# Fitting a nanobody to a gp53-like domain

A surface built mostly from β-strands poses a chemical problem. Aromatic and aliphatic side chains lie beside small polar ones and exposed backbone, so a binder must cover the greasy parts without burying polar groups unpaired. Our site is such a surface, on a gp53-like domain-containing protein from Enterobacteriaceae. The structures and outcomes below are all predictions, with no affinity measurement behind them.

Target: MSSFAASLSGNGWQKLPSGLIIQWAQILSNSGGFAPWTYPIAFPSACLQVYATPFVGASAQDFSLTMIGNPGKTATTTACYVSGVQSSTTGQIGVRYLAIGY

Starting nanobody: QVKLEESGGGSVQTGGSLRLTCAASGRTIIDFVMGWFRQAPGKEREFVSGIIVPDGSTGYADSVKGRFTISRDNAKNTVDLQMNSLKPEDTAIYYCAAFDATISPSSSSDNGYWGQGTQVTVSS

Structure prediction before any mutation:
């Protein structure tokens, strides 16, 4: 019945009949460049993969992104660090997340 | 509301070891993502290591992978950085940072807390 339950918004999720859960978000980094994300749904069994990309809008910029944590251990929360060079100004950098698990 | 205090810094010779501790007070860090950062003179602050405290997942910068180990102690409300096989290029001020994973930062507020830093000096 609810095998296809979903919250289809910019920060949302989709459950599939197999038990797979797909979750996504756009998160702003803090002034230190960290972008922690607590999933809307804690994965009951395991987080299989988490992907992240920086999102900067208008201008292409070289950002380095370091994922924190290992797949399979990030059942409730993930994070990344985005190193970005904006001369001494503190900037929030957008991060788009995709998490897949069950 | 969270205060971070780093300790364990100092001077060592190349190849030596140090253990840094970040002690948090004010709140338990169970819902936090914490990290170690460093800044050498004339360089930008760089990421060293991070830990997702709820489940213990860790990440490392390539330059320290295999030499440094981050760990947590929820009972002591601390996060440690064990630094082995130290090199002169590891010389820097090391900062602990903590970010409440349940709060999204906005353009007018931040979810992060930073320590004061502790000096690590590795001589050749």

Numbering runs sequentially along each chain, not by an antibody scheme. Each mutant is made from, and compared with, the best design so far, called the parent.

At the start, the nanobody's Val33 (CDR1), Phe37 and Phe47 (framework) and Phe99 (CDR3) gather around target Phe34. Its CDR2 lies over target Ile68, Gly69, Thr77 and Thr78, while CDR3 makes hydrogen bonds to target Asn30, Ser31, Thr38 and Gln92.

## 1. I52V+S107A+D110S

This mutant comes out behind in the prediction. In the parent, CDR2's Ile52 packs against target Ile68, Gly69, Thr77 and Thr78. In CDR3, Ser107 grazes target Gln92, and Asp110 rests on target Asn30 and hydrogen-bonds to Ser31. The edits remove a methyl group, a hydroxyl and a charge, and no reliable pose emerges. We cannot tell which loss matters.

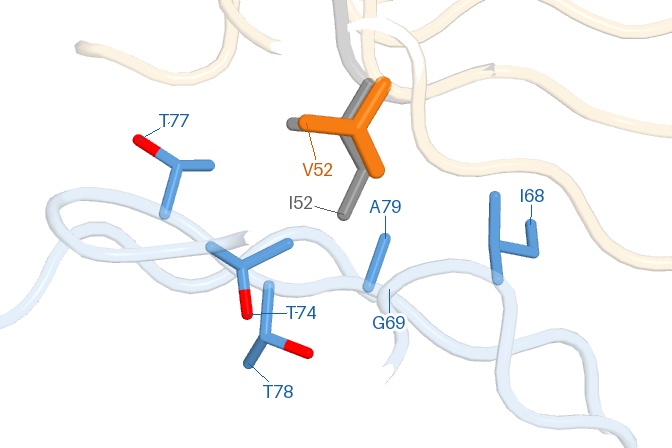
I52V beside target Ile68, Gly69, Thr77 and Thr78, with the old side chain gray, the new one orange and target residues blue. Only one of the repeated predictions is pictured each time, with dashes for its possible hydrogen bonds; some don't hold up in repeat predictions, and the text doesn't count them.

## 2. T58K+A101H

The prediction puts T58K+A101H behind the parent. CDR2's Thr58 only brushes target Ile68 and Gly69, while CDR3's Ala101 hydrogen-bonds through its backbone to target Thr38. Both replacements are larger and polar, and either might be awkward to accommodate, but the mutant's placement is too uncertain to show this.

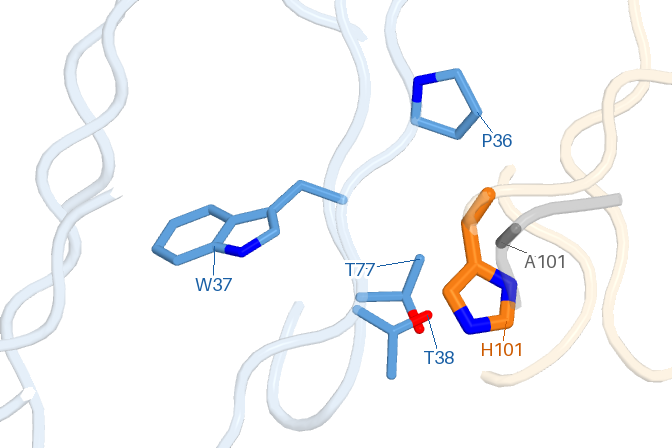
A101H laid onto the parent's pose, near target Pro36, Trp37, Thr38 and Thr77.

## 3. S106I

On its own, S106I comes out behind in the prediction. CDR3's Ser106 makes a backbone hydrogen bond to target Gln92. Isoleucine keeps those backbone atoms, yet the complex is no longer modelled with confidence. Perhaps a bulky nonpolar group suits this polar edge poorly, or alters the loop's shape.

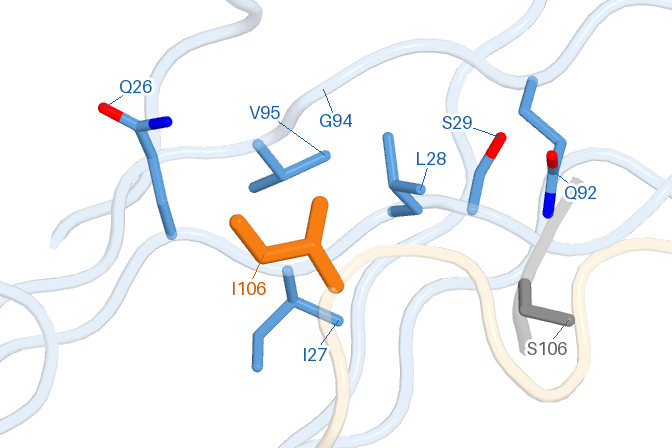
S106I laid onto the parent's pose, near target Gln26, Leu28, Ser29 and Gln92.

## 4. D100G

With D100G, the design falls behind in the prediction. CDR3's Asp100 hardly meets the target, just skimming Pro36, and the mutant has no dependable pose. Contacts do not explain the result. Glycine widens the range of backbone conformations, so a looser CDR3 is one possibility.

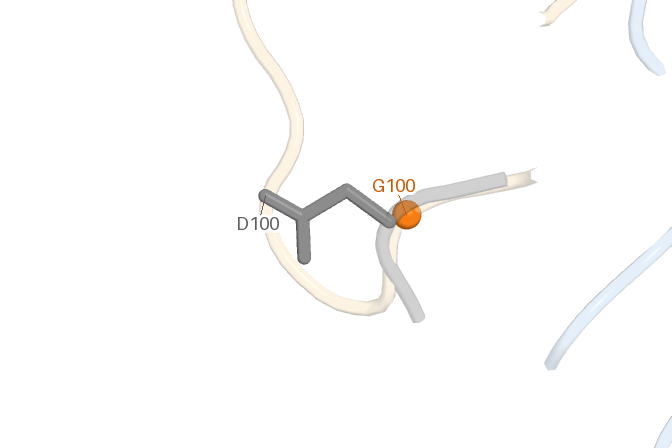
D100G laid onto the parent's pose, with no target residue close enough to be drawn.

## 5. F99L+S106F+S107L

These three CDR3 edits come out far behind in the prediction. The parent's Phe99 lies against target Asn30 and Phe34, and its two serines sit by target Gln92. The mutant gives up an aromatic ring at the centre, adds hydrophobic bulk at a polar edge, and finds no convincing pose. Either kind of change could contribute.

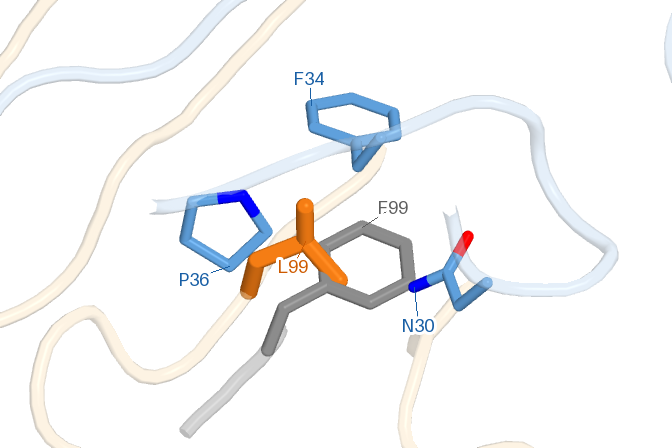
F99L beside target Asn30, Phe34 and Pro36.

## 6. G35F+T102K+S106F

Here the mutant lands far behind in the prediction. CDR1's Gly35 has only marginal contact with target Phe34, as CDR3's Thr102 does with target Thr38; Ser106 supplies the backbone bond to target Gln92. All three side chains grow considerably. Crowding is plausible, especially where a ring replaces glycine, but there is no trustworthy pose in which to check.

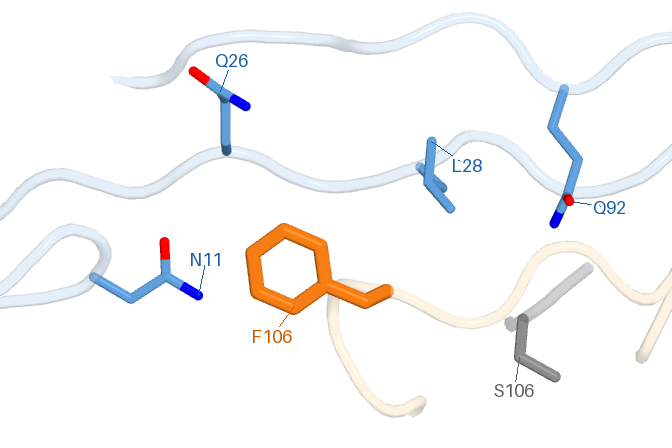
S106F laid onto the parent's pose, near target Asn11, Gln26, Leu28 and Gln92.

## 7. V33L+I52F+A101P

The parent stays, as this combination comes out behind in the prediction. The binder's Val33 fits against target Phe34, Pro36 and Ala79, and Ile52 covers the neighbouring patch around target Ile68. Both grow, while proline removes the backbone NH at 101, beside target Thr38. The binding mode becomes uncertain, and the three effects cannot be separated.

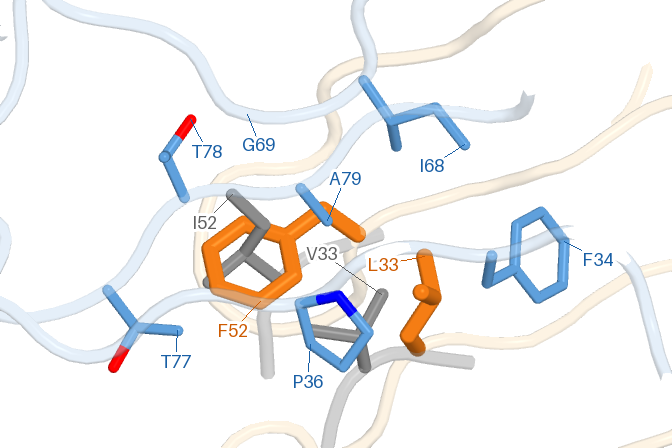
V33L and I52F among target Phe34, Pro36, Ile68, Thr77 and Ala79.

## 8. F99L

Taken alone, F99L comes out behind in the prediction. The binder's Phe99 packs against target Asn30 and Phe34, and with leucine no firm pose remains. A flat ring probably covers this spot better than a branched chain. Mutant 5 fell further from the same parent, which suggests that its edits at 106 and 107 added a cost.

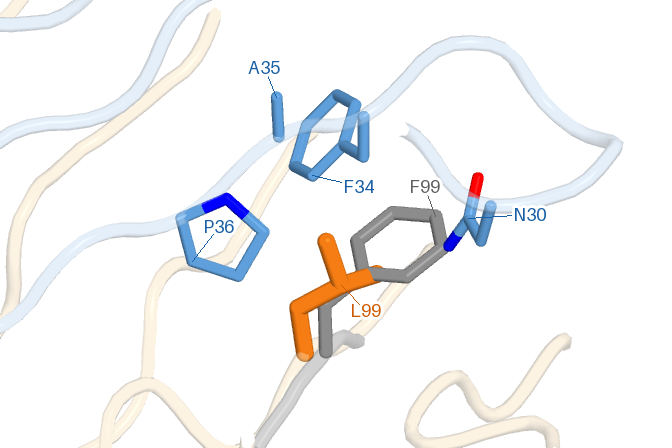
F99L beside target Asn30, Phe34, Ala35 and Pro36.

## 9. S107R

S107R comes out ahead in the prediction and becomes the parent. The binder's Ser107 grazed only target Gln92; arginine reaches Leu28 as well, though both contacts are light. Elsewhere, framework Phe47 loses its packing on target Ile68. The gain belongs to this edit, but the contacts hardly account for it. A long side chain with a polar tip may simply suit this edge.

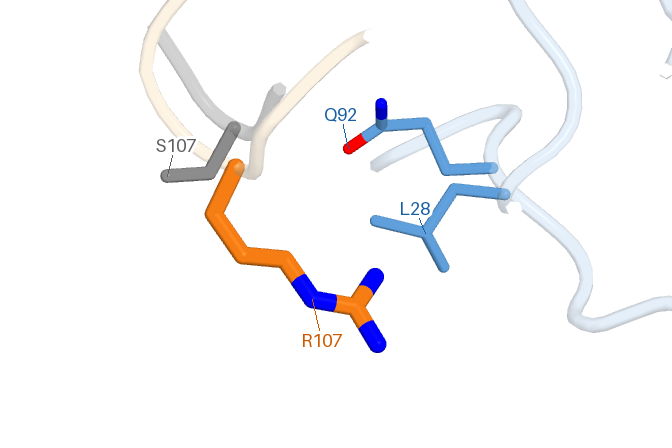
S107R beside target Leu28 and Gln92.

## 10. A101R+R107P

Against the Arg107 parent, A101R+R107P comes out behind in the prediction. The binder's backbone bond from 101 to target Thr38 disappears, as do the light contacts from 107, and neither new residue touches the target consistently. The pose shifts: Phe47 regains target Ile68, but Val33 leaves target Pro36, and Phe37 leaves target Gly32 and Phe34. That thinner central packing may explain the setback.

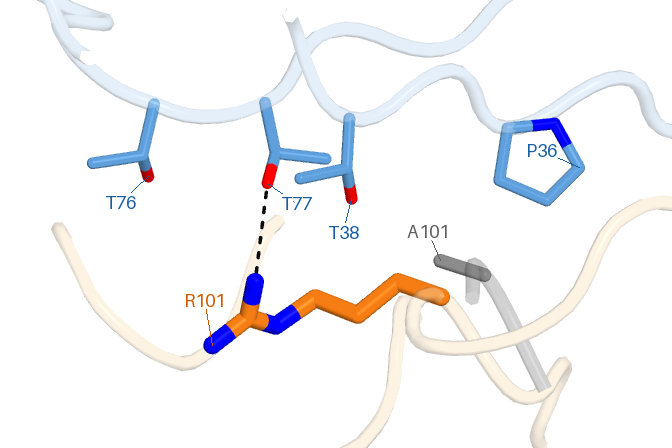
A101R near target Pro36, Thr38, Thr76 and Thr77.

## 11. V33T

The single edit V33T drops far behind in the prediction. Threonine has nearly valine's shape, with a hydroxyl in place of one methyl. The binder's Val33 sits against target Phe34, Pro36 and Ala79, whose side chains offer no conventional hydrogen-bond partner. No confident complex results, and the likely cause is the cost of burying an unpaired hydroxyl.

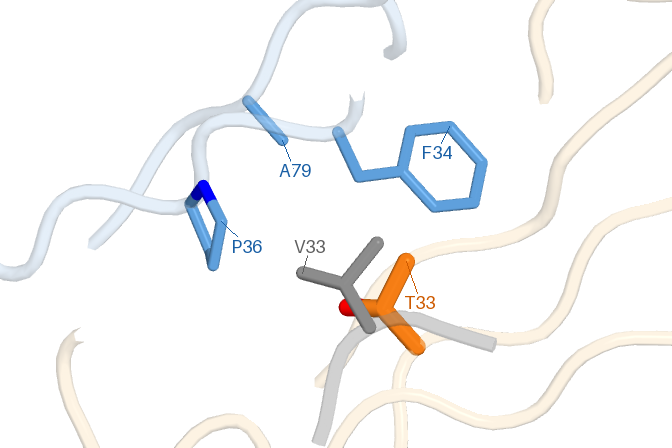
V33T facing target Phe34, Pro36 and Ala79.

## 12. A101N

In the prediction, A101N comes out far behind. The parent's Ala101 bonds to target Thr38 through backbone atoms that asparagine also has, yet the mutant cannot be placed reliably. This points to the side chain: a polar amide may be a poor neighbour for the nonpolar ring of target Pro36.

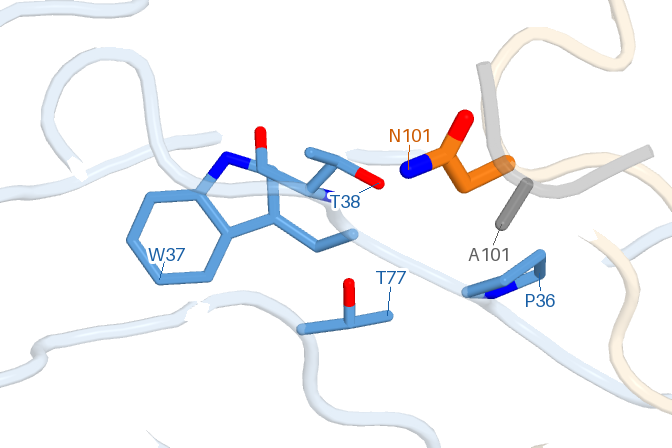
A101N laid onto the parent's pose, near target Pro36, Trp37, Thr38 and Thr77.

## 13. I52T+S106P

This pair finishes far behind in the prediction. The parent's Ile52 packs against target Ile68, Thr77, Thr78 and Ala79, where threonine would offer less nonpolar surface. Proline constrains the CDR3 backbone where Ser106 bonds to target Gln92. With the pose in doubt, either edit or both could be responsible.

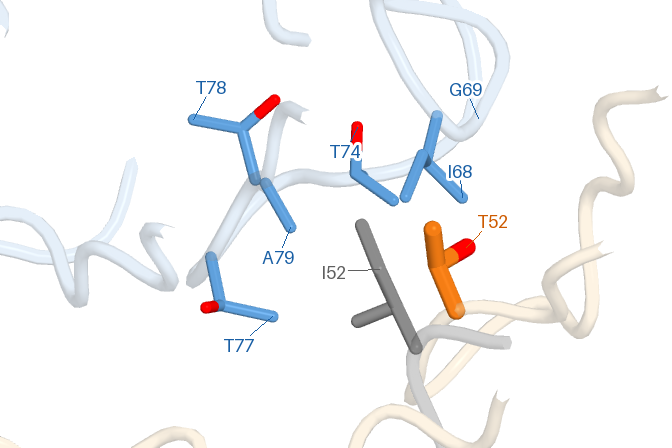
I52T beside target Ile68, Thr77, Thr78 and Ala79.

## 14. S57K+A101G+S109R

The prediction leaves this mutant far behind the parent. CDR2's Ser57 rests on target Gly69, near Lys73, so lysine could bring both crowding and charge repulsion. In CDR3, Ala101 loses its methyl, and Ser109, which just brushes target Gln92, becomes large and charged. No credible pose survives to tell these effects apart.

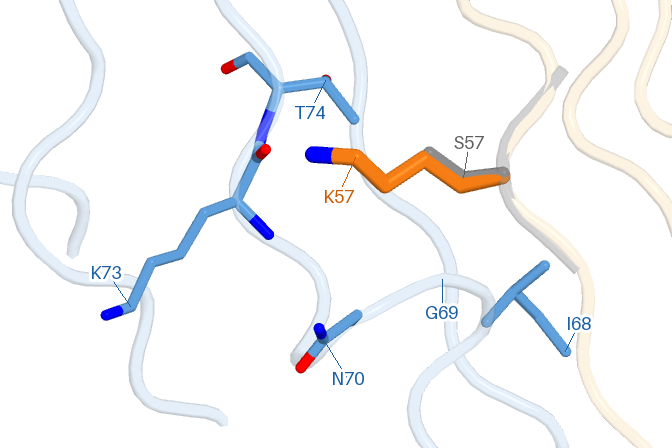
S57K laid onto the parent's pose, near target Ile68, Gly69, Asn70 and Lys73.

## 15. V33I

V33I comes out behind in the prediction. Isoleucine keeps valine's contacts with target Phe34, Pro36 and Ala79. However, the binder's Ile52 loses target Thr77, while its Pro105 gains target Ser29. The extra carbon seems to nudge the neighbouring packing. Together with V33T, this suggests that position 33 is sensitive to size as well as polarity.

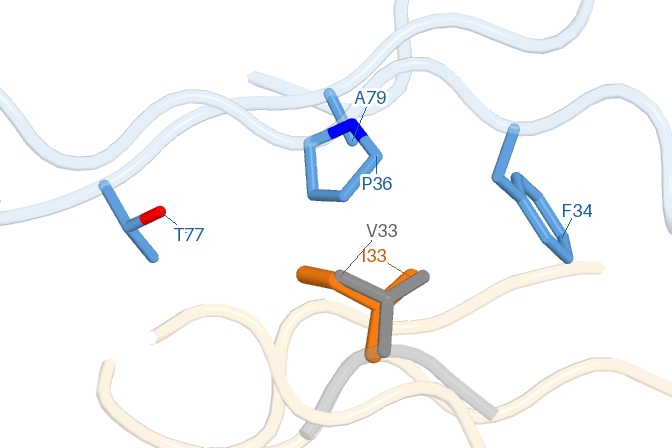
V33I beside target Phe34, Pro36, Thr77 and Ala79.

## 16. M34V+S57G

Together, M34V and S57G come out ahead in the prediction, and both join Arg107 in the parent. CDR1's Met34 grazed target Phe34, whereas valine makes no lasting contact. Gly57 trades serine's packing on target Gly69 for light contact with Ile68, Gly69 and Lys73.

Nearby, the binder's Asp55 gains hydrogen bonds to the backbone of target Ala75 and Thr76 and to the Thr76 side chain, although its Asn111 loses the bond to target Asn30. Glycine may let CDR2 settle more favorably, but neither edit is tested alone.

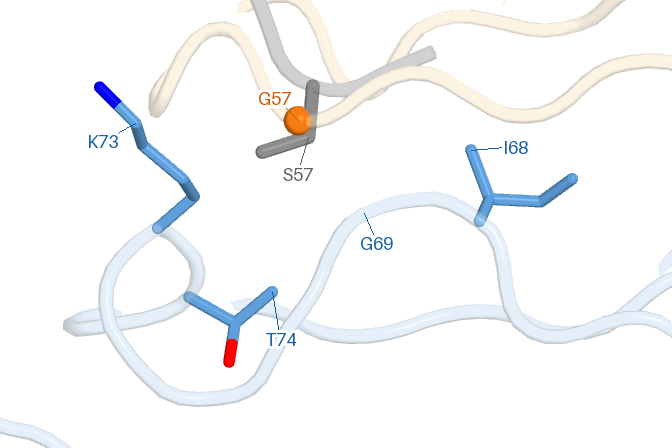
S57G near target Ile68, Gly69, Lys73 and Thr74.

## 17. V33I+G57S

Compared with that parent, V33I+G57S comes out behind in the prediction. Ile33 keeps target Phe34 and Pro36 but loses Ala79. Restored Ser57 packs on target Gly69 again, and the binder's Asp55 loses its bonds to target Ala75 and Thr76. Since Val34 is still present, those bonds appear to depend on Gly57. V33I has already cost ground alone, so we cannot pin the outcome on serine.

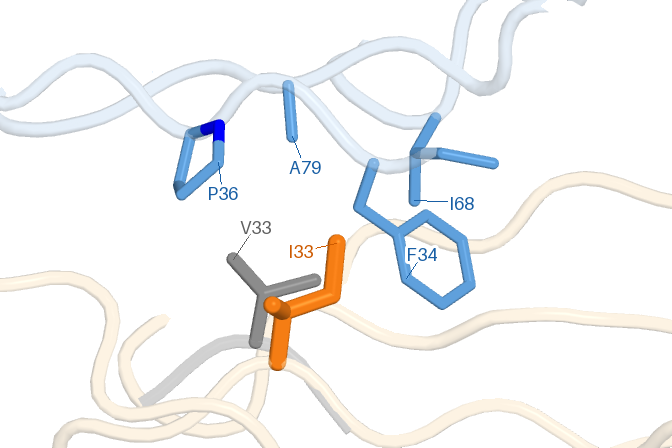
V33I beside target Phe34, Pro36, Ile68 and Ala79.

## 18. A101I+I103P+S106D

This set of CDR3 edits comes out ahead in the prediction, and all three are kept. Ile101 exchanges the backbone bond to target Thr38 for packing on Pro36 and Thr77. Position 103 has no stable target contact before or after, though proline may stiffen the loop. Asp106 gives up the bond to target Gln92 and finds no regular partner.

Elsewhere, framework Glu44 gains a hydrogen bond to target Ser88, Arg107 one to the backbone of target Leu28, and Asp110 a backbone-to-backbone bond with target Ser31. The binder's Val33, Asp55 and Pro105 lose packing on target Ala79, Thr76 and Leu28, respectively. No single edit can take the credit, but the bonds to Thr38 and Gln92 evidently are dispensable in this setting.

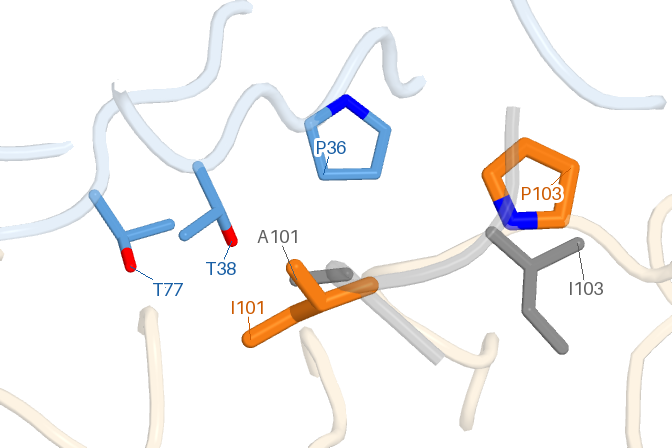
A101I and I103P, shown with target Pro36, Thr38 and Thr77.

## The resulting design

Mutant 18 is the best overall. It carries M34V+S57G+A101I+I103P+S106D+S107R, comes out far ahead of the starting nanobody in the prediction, and has a confidently modelled interface.

Final nanobody: QVKLEESGGGSVQTGGSLRLTCAASGRTIIDFVVGWFRQAPGKEREFVSGIIVPDGGTGYADSVKGRFTISRDNAKNTVDLQMNSLKPEDTAIYYCAAFDITPSPDRSSDNGYWGQGTQVTVSS

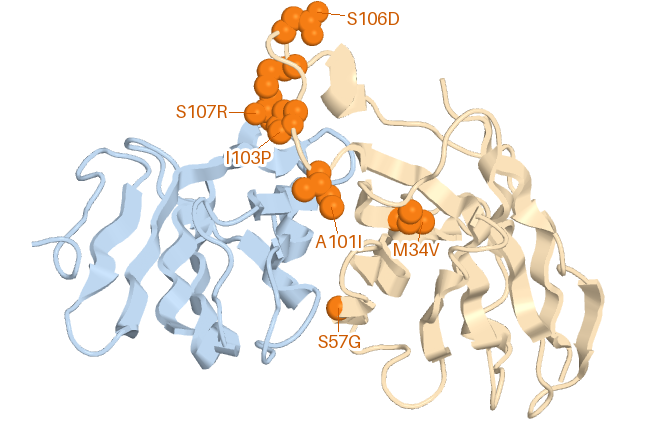
The final complex, with the target pale blue, the binder pale orange and side chains that differ from the start as orange spheres.

## What this target wants

The predictions favor a closely fitted nonpolar centre. The binder's Val33, Phe37, Phe47 and Phe99 surround target Phe34, with Phe37 and Phe47 also covering target Tyr81. Keep 33 small and nonpolar, and 99 aromatic. Ile52 covers target Ile68 and Thr77 to Ala79; every replacement falls behind, though none is tested alone. At 101, the favored design sets isoleucine against target Pro36 and Thr77.

Around this centre, the predictions favor polar groups that pair with the target, often with its backbone. The binder's Arg107 bonds to target Leu28, Asp110 to Ser31, Thr58 to Gly69 and Glu44 to Ser88. Arg107 is the only gain shown in isolation; Val34, Gly57, Ile101, Pro103 and Asp106 are supported only in combination.

The predictions argue against a hydroxyl or extra bulk at 33, leucine at 99, glycine at 100, polar side chains such as asparagine at 101, and hydrophobic bulk at 106.